The target was the DNA binding domain of 6-O-methylguanine DNA methyltransferase from Alphaproteobacteria.

Target sequence: MRRALLGYVGEIPVGSVVEVATLAEALNLPARHVAHILSRLGDDEAELLPWHRVIPRGGAFTKAQMGRPRTIRQIGLLQAEGVPFVDGDRLDMASVTCWQPPDTHLSTFWADLEDDEPA

Starting antibody Fv, with the heavy chain (HC) and light chain (LC) each numbered sequentially: VH: QVQLVQSGAEVKKPGASVKVSCKASGYTFTDYVINWVRQATGQGLEWMGWMNPGNGVTGYAQKFQGRVTMTRNTSISTAYMELSSLRSEDTAVYYCARGGPLTTGSFLDRMDVWGQGTTVTVSS VL: QSVLTQPPSVSAAPGQKVTISCSGSSSDVDPDSVYWYQQLPGTAPKLLIYSNKKRPSGIPDRFSGSKSGTSATLGITGLQTGDEADYYCGTLDSTRLNYIVFGGGTKLTVL

Here is the predicted structure of the unmutated complex.
């Protein structure tokens, strides 16, 4: 499951975003499980993957999330890509480009991870 | 060969403006952020801001907000930094530096290719 | 004012090992990546270490980086006279959006 999620994340184009729920649906996982995996990225993974393009529901960060250095970094990276914001901590969801995971990518990852699927 | 080549030295009077150019070659110009960093004689590095050549979006250090403008011409793969209302404290070497790939989570603060620097002298 | 503190100078003899520290506040911590730059006299800075510990192609393995909490360290072994330079750490300031900070720099003298 982790490899399939990270494979999708690596394909999110510059200037595009995807909600956690959209990735969760594509992987048939609870949204909280996807968020948990992403919150535990190692330094090497966080450097190589566009993790910042995975956004919370409605593009709105909670007060607790805004207290995290990683959230501040995420917002900065999105702004540098030209992703529009309404209030500095909420994406302009009417203007952003939302990315959809391709079906082909999912089936490739499932073939490699079939025996390791969590309950 | 990935390269950033900057315009030549400038001598300016206080109150003037300077515009430094930075021509990129050997890579896709719009795939990487351009940072501008300056260094006064015998001093450390001071980050001025970044510019995304693909869309023109910028972020400036607060110290320079209102005085700096970072732009580009993508047809000639060239970035520009213009600093206005110059004063003697602006005497420095100005560098452009390429960020990391935009496909990564670290494209802002990884500066892997630097220009040779442009000396700007502000004297009365 | 910089939030990254480096010693102003360090020195060691050829062949020896030296370390250069870079200390930030707790707000600059994980997952922030620390970068190291070498600036030889009269030249532009050169990326030496990225993502805390990775070396770009062409950087010898006697240069190493590590990070623990808000503190990062550049290690140089087998010192050569050609290593005499200024060394800067850098990172994204997690307290200000889109704000890159450098340490004050460390002058390395090779005796």
């Amino acid at each position: 499951m982790r490899r399939a999620l990270l494979g999708y994340v690596g394909e999110i184009p510059v200037g595009s975003v995807v909600e956690v729920a959209t990735l969760a649906e594509a992987l048939n996982l609870p949204a909280r499980h996807v968020a948990h995996i992403l919150s535990r990225l190692g330094d090497d993974e966080a450097e190589l993957l566009p993790w910042h393009r995975v956004i919370p529901r409605g593009g709105a960060f909670t007060k607790a999330q805004m207290g995290r250095p990683r959230t501040i970094r995420q917002i900065g990276l999105l702004q540098a890509e030209g992703v529009p914001f309404v209030d500095g901590d909420r994406l302009d969801m009417a203007s952003v480009t939302c990315w959809q995971p391709p079906d082909t990518h999912l089936s490739t990852f499932w073939a490699d991870l079939e025996d390791d699927e969590p309950a | 060969q990935v390269q950033l080549v900057q315009s030549g030295a400038e001598v300016k009077k206080p109150g003037a403006s300077v515009k430094v150019s930075c021509k990129a070659s050997g890579y896709t110009f719009t795939d990487y952020v351009i940072n501008w960093v300056r260094q006064a004689t015998g001093q450390g590095l001071e980050w001025m801001g970044w510019m995304n050549p693909g869309n023109g979006v910028t972020g400036y250090a607060q110290k320079f907000q209102g005085r700096v403008t970072m732009t580009r011409n993508t047809s000639i793969s060239t970035a520009y930094m213009e600093l206005s209302s110059l004063r003697s404290e602006d005497t420095a070497v100005y560098y452009c530096a390429r960020g990391g790939p935009l496909t990564t989570g670290s494209f802002l603060d990884r500066m892997d290719v630097w220009g040779q620097g442009t000396t700007v002298t502000v004297s009365s | 004012q910089s939030v990254l503190t480096q010693p102003p100078s360090v020195s060691a003899a050829p062949g020896q090992k030296v370390t250069i520290s870079c200390s930030g506040s707790s707000s600059d911590v994980d997952p922030d990546s620390v970068y190291w730059y070498q600036q030889l006299p009269g030249t532009a800075p050169k990326l030496l270490i990225y993502s805390n510990k990775k070396r770009p192609s062409g950087i010898p393995d006697r240069f190493s980086g590590s990070k623990s909490g808000t503190s990062a360290t550049l290690g140089i072994t087998g010192l050569q006279t050609g290593d005499e330079a200024d060394y800067y750490c850098g990172t994204l300031d997690s307290t200000r959006l889109n704000y890159i900070v450098f340490g004050g720099g460390t002058k390395l003298t090779v005796l």

All structures and outcomes here come from a prediction model, not from measurement, and real binding may differ.

The first mutant combined HC N52P with LC D32N and ranked below the starting design, which stayed the reference, the best design so far and the basis for the next mutant. HC N52, in CDR-H2, had hydrogen bonded to the backbone of target A80, and LC D32, in CDR-L1, had formed a salt bridge with target R73. Proline cannot donate a hydrogen bond and asparagine has no charge, so either substitution could have hurt. The mutant could not be placed reliably on the target, leaving its contacts unknown.

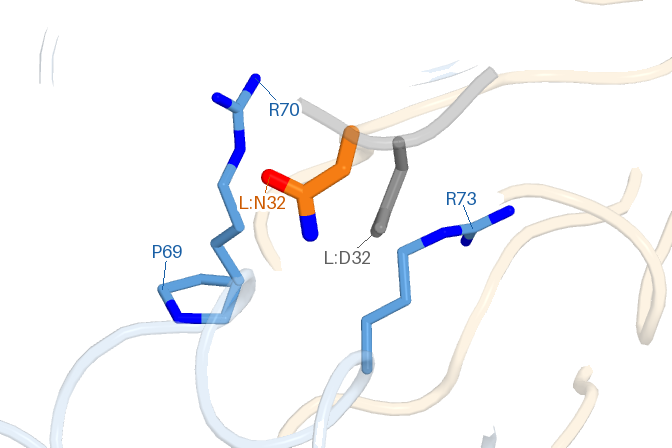
LC D32N beside target P69, R70 and R73, with the old side chain in gray, the new one in orange and target residues in blue. These views use one predicted model apiece and draw its polar contacts as dashes; the text follows the consensus of the predictions, so the two can differ.

HC N55Y scored below the reference. This CDR-H2 asparagine had hydrogen bonded to the backbone of target E81. A bulky tyrosine probably could not reproduce that short-range bond, although the prediction gave no dependable complex in which to check.

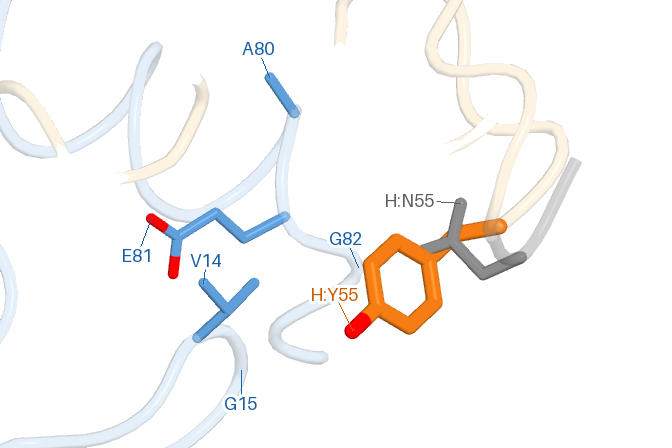
HC N55Y with target V14, G15, A80, E81 and G82.

Pairing HC L102V with LC L92I gave a mutant that ranked far worse. HC L102, in CDR-H3, had rested against target V14 while its backbone hydrogen bonded to target R53, and LC L92, in CDR-L3, had lain against target R73. Valine and isoleucine remain hydrophobic but branch closer to the backbone than leucine, which may have spoiled the fit. With the binding mode uncertain and two substitutions made together, neither could be singled out.

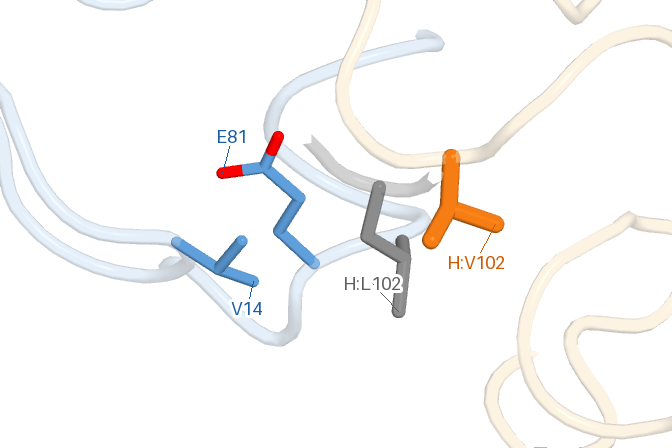
HC L102V near target V14 and E81.

HC T103P with LC P31W came out behind in the prediction. HC T103 had only grazed target V14, L48, P50 and R53, and LC P31 had made no lasting contact, so the old contacts did not explain the result, and the new ones were unresolved. Adding a proline to one loop and removing it from another may have altered their shapes.

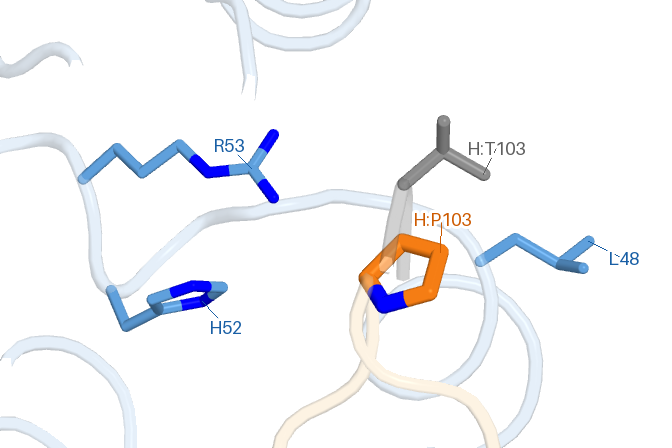
HC T103P alongside target L48, H52 and R53.

The adjacent CDR-H3 substitutions HC T103S and HC T104R ranked far better than the reference. Serine at HC 103 kept the faint contacts of threonine. At HC 104, where threonine had merely brushed the target, arginine settled against target L48. The long hydrocarbon stem of arginine suits a leucine neighbour, making this a plausible source of the gain, though this mutant alone could not separate the two substitutions. Both were carried into the new reference.

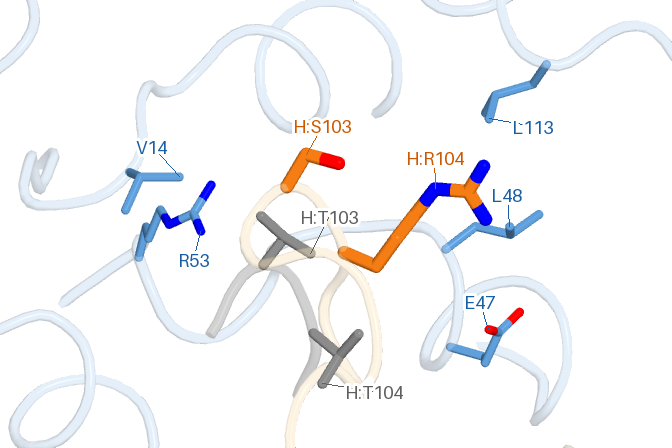
HC T103S and HC T104R with target V14, E47, L48, R53 and L113.

Next, HC S106N together with LC L97S scored above that reference and replaced it. HC S106 had hydrogen bonded to target E47, whereas asparagine stayed against E47 and hydrogen bonded to target W51. LC S97 gave up the leucine's hydrophobic contacts with target I72 and I75. Elsewhere, HC W50 gained contact with target Q79, HC F107 met target H52, and LC D32 added a salt bridge to target R70. These gains apparently outweighed the losses, but the credit belonged to the pair.

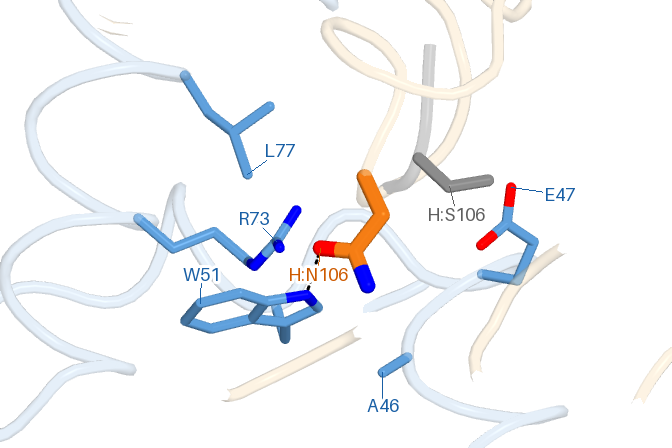
HC S106N among target A46, E47, W51, R73 and L77.

The reversion HC R104T ranked far lower. Threonine lost the snug contact with target L48, and neighbouring residues suffered too: the backbone hydrogen bond from HC G105 to target L49 disappeared, as did the bond from HC N106 to target W51 and the contact of HC F107 with target H52. A new salt bridge between LC K54 and target E47 did not compensate. This single substitution showed that HC 104 mattered in its own right, perhaps by helping to seat the CDR-H3 tip.

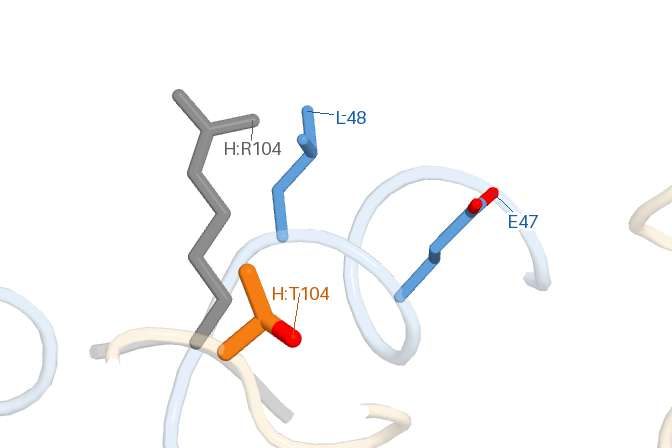
HC R104T next to target E47 and L48.

With HC D109Y, the mutant ranked about level with the reference, and aspartate was retained. The CDR-H3 salt bridge to target R73 gave way to tyrosine lying against that arginine. LC D30 picked up a salt bridge to R73, and HC N106 bonded to the backbone of target A46. On the other hand, LC S33 lost its backbone hydrogen bond to R73, and LC D32 came near the similarly charged target D43. The changes seemed to cancel out.

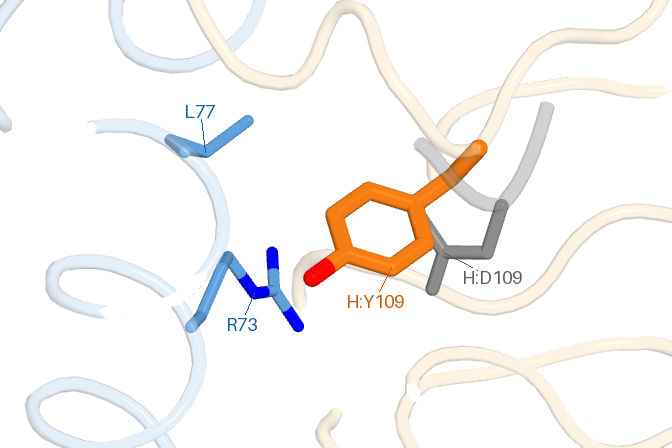
HC D109Y with target R73 and L77.

A mutant carrying HC L102K and HC D109H came out far behind. Lysine preserved the contact with target V14 and the backbone bond to target R53, but put a charge beside a hydrophobic residue. Histidine, unlike aspartate or tyrosine, did not stay in touch with target R73. LC S33 also lost its bond to R73, HC W50 left target Q79 and LC Y99 left target G76, although LC S51 and LC N98 gained contacts. Either the lysine's charge or the looser hold on R73 could have been responsible.

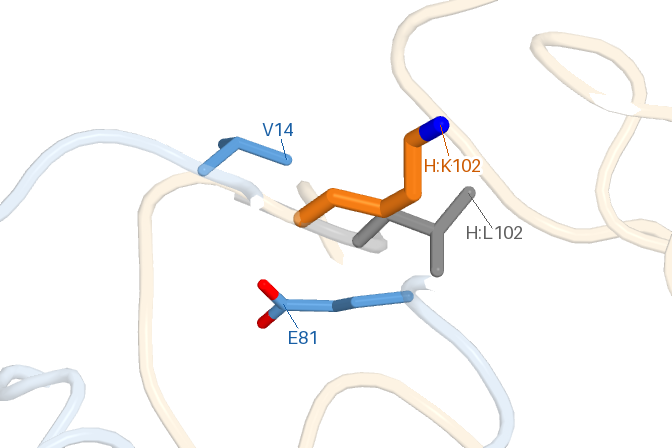
HC L102K beside target V14 and E81.

HC R104G plus LC R96K ranked lower than the reference. Glycine had no side chain to lay against target L48, and HC N106 lost its contact with target E47. In CDR-L3, LC R96 had leaned on target I72 and hydrogen bonded to the backbone of target G88. Lysine did neither, suggesting that positive charge alone could not replace arginine's broad guanidinium group. Both substitutions removed contacts, so their shares of the decline were unclear.

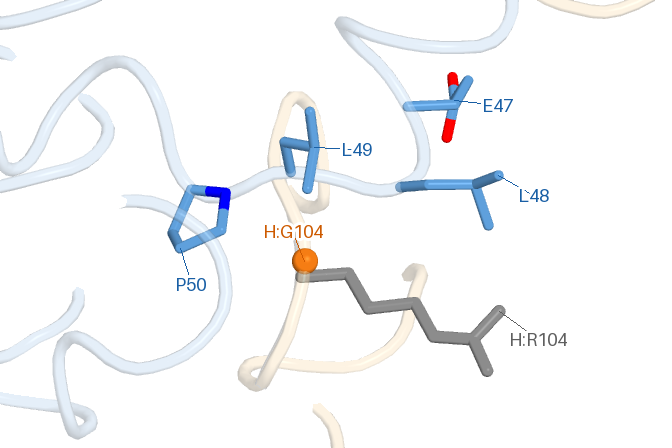
HC R104G near target E47, L48, L49 and P50.

The charge reversal HC R104E scored about the same as the reference, which kept its arginine. Glutamate rested against target L48 as arginine had. Taken with the threonine and glycine mutants, this implied that the position needed a side chain long enough to reach the leucine, and that the sign of its charge mattered little.

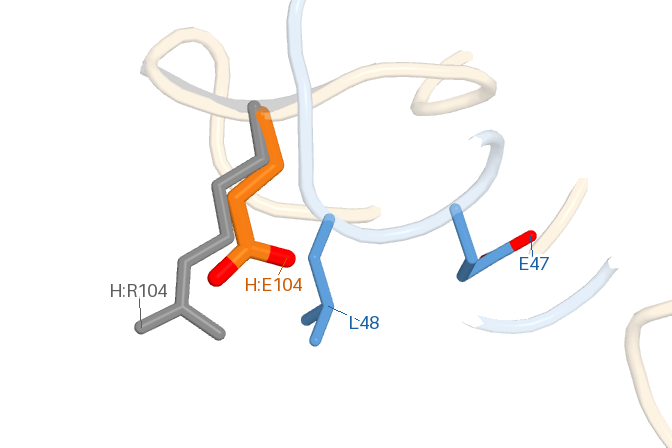
HC R104E with target E47 and L48.

LC D93W left the ranking essentially unchanged and was not adopted. Aspartate and tryptophan both made only glancing contact with target I72. A much larger hydrophobic side chain evidently offered little at a CDR-L3 position where it hardly met the target.

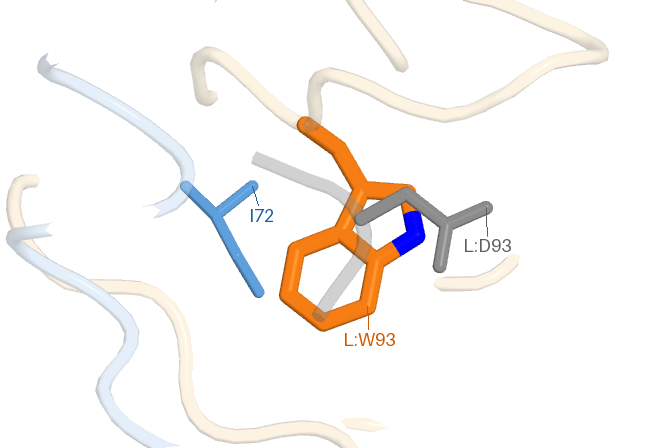
LC D93W beside target I72.

LC P31L came out ahead in the prediction and became the reference. Neither proline nor leucine touched the target consistently, so direct contacts did not explain the gain. Removing the proline ring may have let CDR-L1 settle more favorably. The earlier tryptophan had also removed that ring, but its effect could not be separated from that of the accompanying HC T103P.

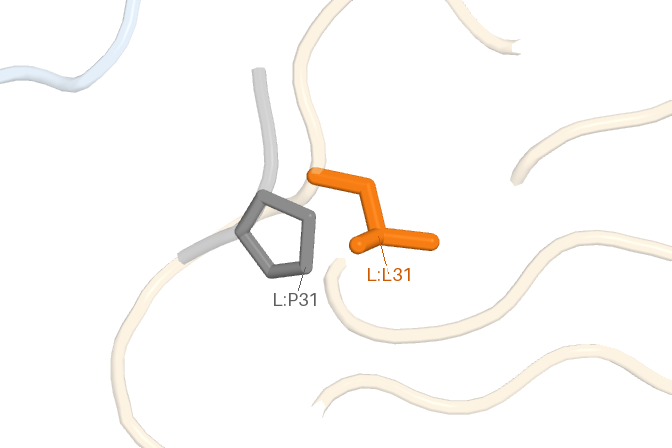
LC P31L, with no target residue near enough to be drawn.

Combining HC N106M with LC S33D produced a mutant that scored far below the reference. Methionine touched target A46, E47, W51 and R73 but lacked the asparagine's hydrogen bond to W51. LC D33 lost the backbone bond to target R73 and brought a negative charge close to target D43. LC Y35 also lost a hydrogen bond to target E47, and CDR-L1 contacts shifted around target P69 and R70. Missing hydrogen bonds and charge repulsion were both plausible causes.

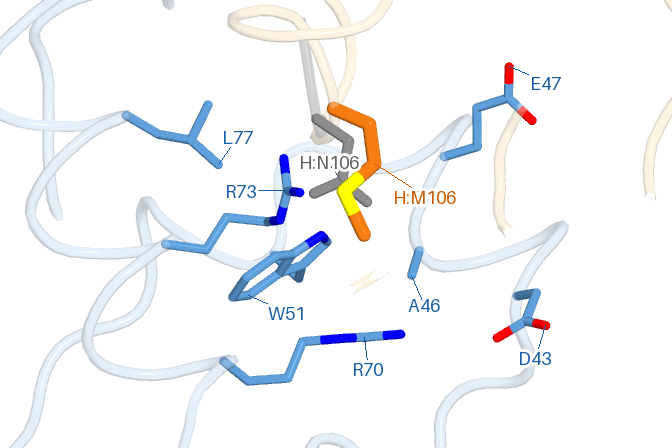
HC N106M among target D43, A46, E47, W51, R70, R73 and L77.

On its own, HC N106I ranked far worse. Isoleucine remained against target E47 but lost the contact with target A46 and the hydrogen bond to target W51. As with HC R104T, HC G105 lost its bond to target L49, HC F107 parted from target H52, and a new salt bridge from LC K54 to target E47 did not make up the difference. The polar amide at HC 106 thus appeared to help hold the loop in place in a way that a branched hydrophobic side chain could not.

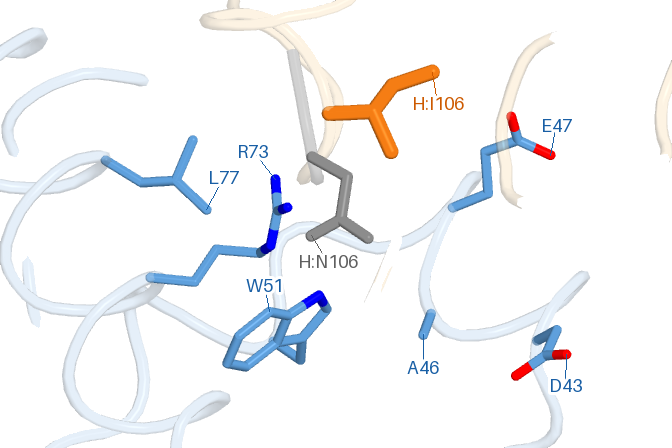
HC N106I with target D43, A46, E47, W51, R73 and L77.

The best design overall carried HC T103S, HC T104R, HC S106N, LC P31L and LC L97S. It ranked far above the starting design, and its interface was predicted with confidence.

Final sequence: VH: QVQLVQSGAEVKKPGASVKVSCKASGYTFTDYVINWVRQATGQGLEWMGWMNPGNGVTGYAQKFQGRVTMTRNTSISTAYMELSSLRSEDTAVYYCARGGPLSRGNFLDRMDVWGQGTTVTVSS VL: QSVLTQPPSVSAAPGQKVTISCSGSSSDVDLDSVYWYQQLPGTAPKLLIYSNKKRPSGIPDRFSGSKSGTSATLGITGLQTGDEADYYCGTLDSTRSNYIVFGGGTKLTVL

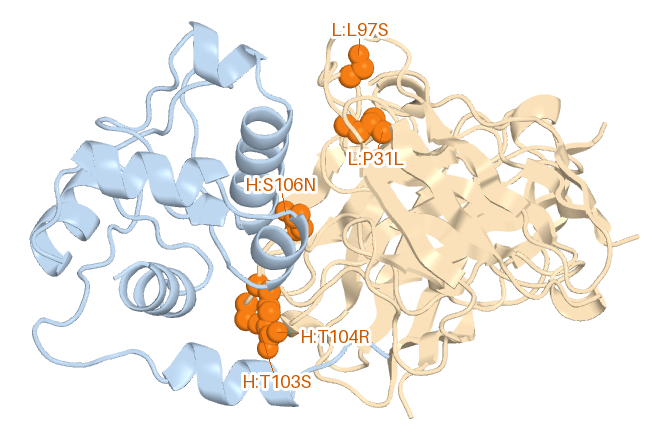
The whole final complex, with the target in pale blue, the binder in pale orange and side chains that differ from the start as orange spheres.

Against this target, the predictions favored a CDR-H3 fitted closely along target A46 to R53. That meant a long side chain at HC 104, arginine or glutamate, to reach target L48, backbone hydrogen bonds from HC G105 to target E47 and L49, and asparagine at HC 106 to bond with target W51. Hydrophobic HC F107 and L108 covered target L77 and A80, while HC R110 paired with target E47, though these positions were never varied. The small amides of HC N52 and N55 bonded to the backbone of target A80 and E81.

The favored design also surrounded target R73, with an acid at LC 32, leucine at LC 92 and aspartate at HC 109, where tyrosine did about as well. Arginine at LC 96 reached target I72 and G88, and leucine was preferred to proline at LC 31 despite making no steady contact. The predictions argued against threonine at HC 104, isoleucine at HC 106 and tyrosine at HC 55. Less certainly, since the evidence came from paired substitutions, they disfavored replacing the leucines at HC 102 and LC 92, introducing proline at HC 52 or HC 103, losing contacts with target R73, and adding negative charge beside target D43.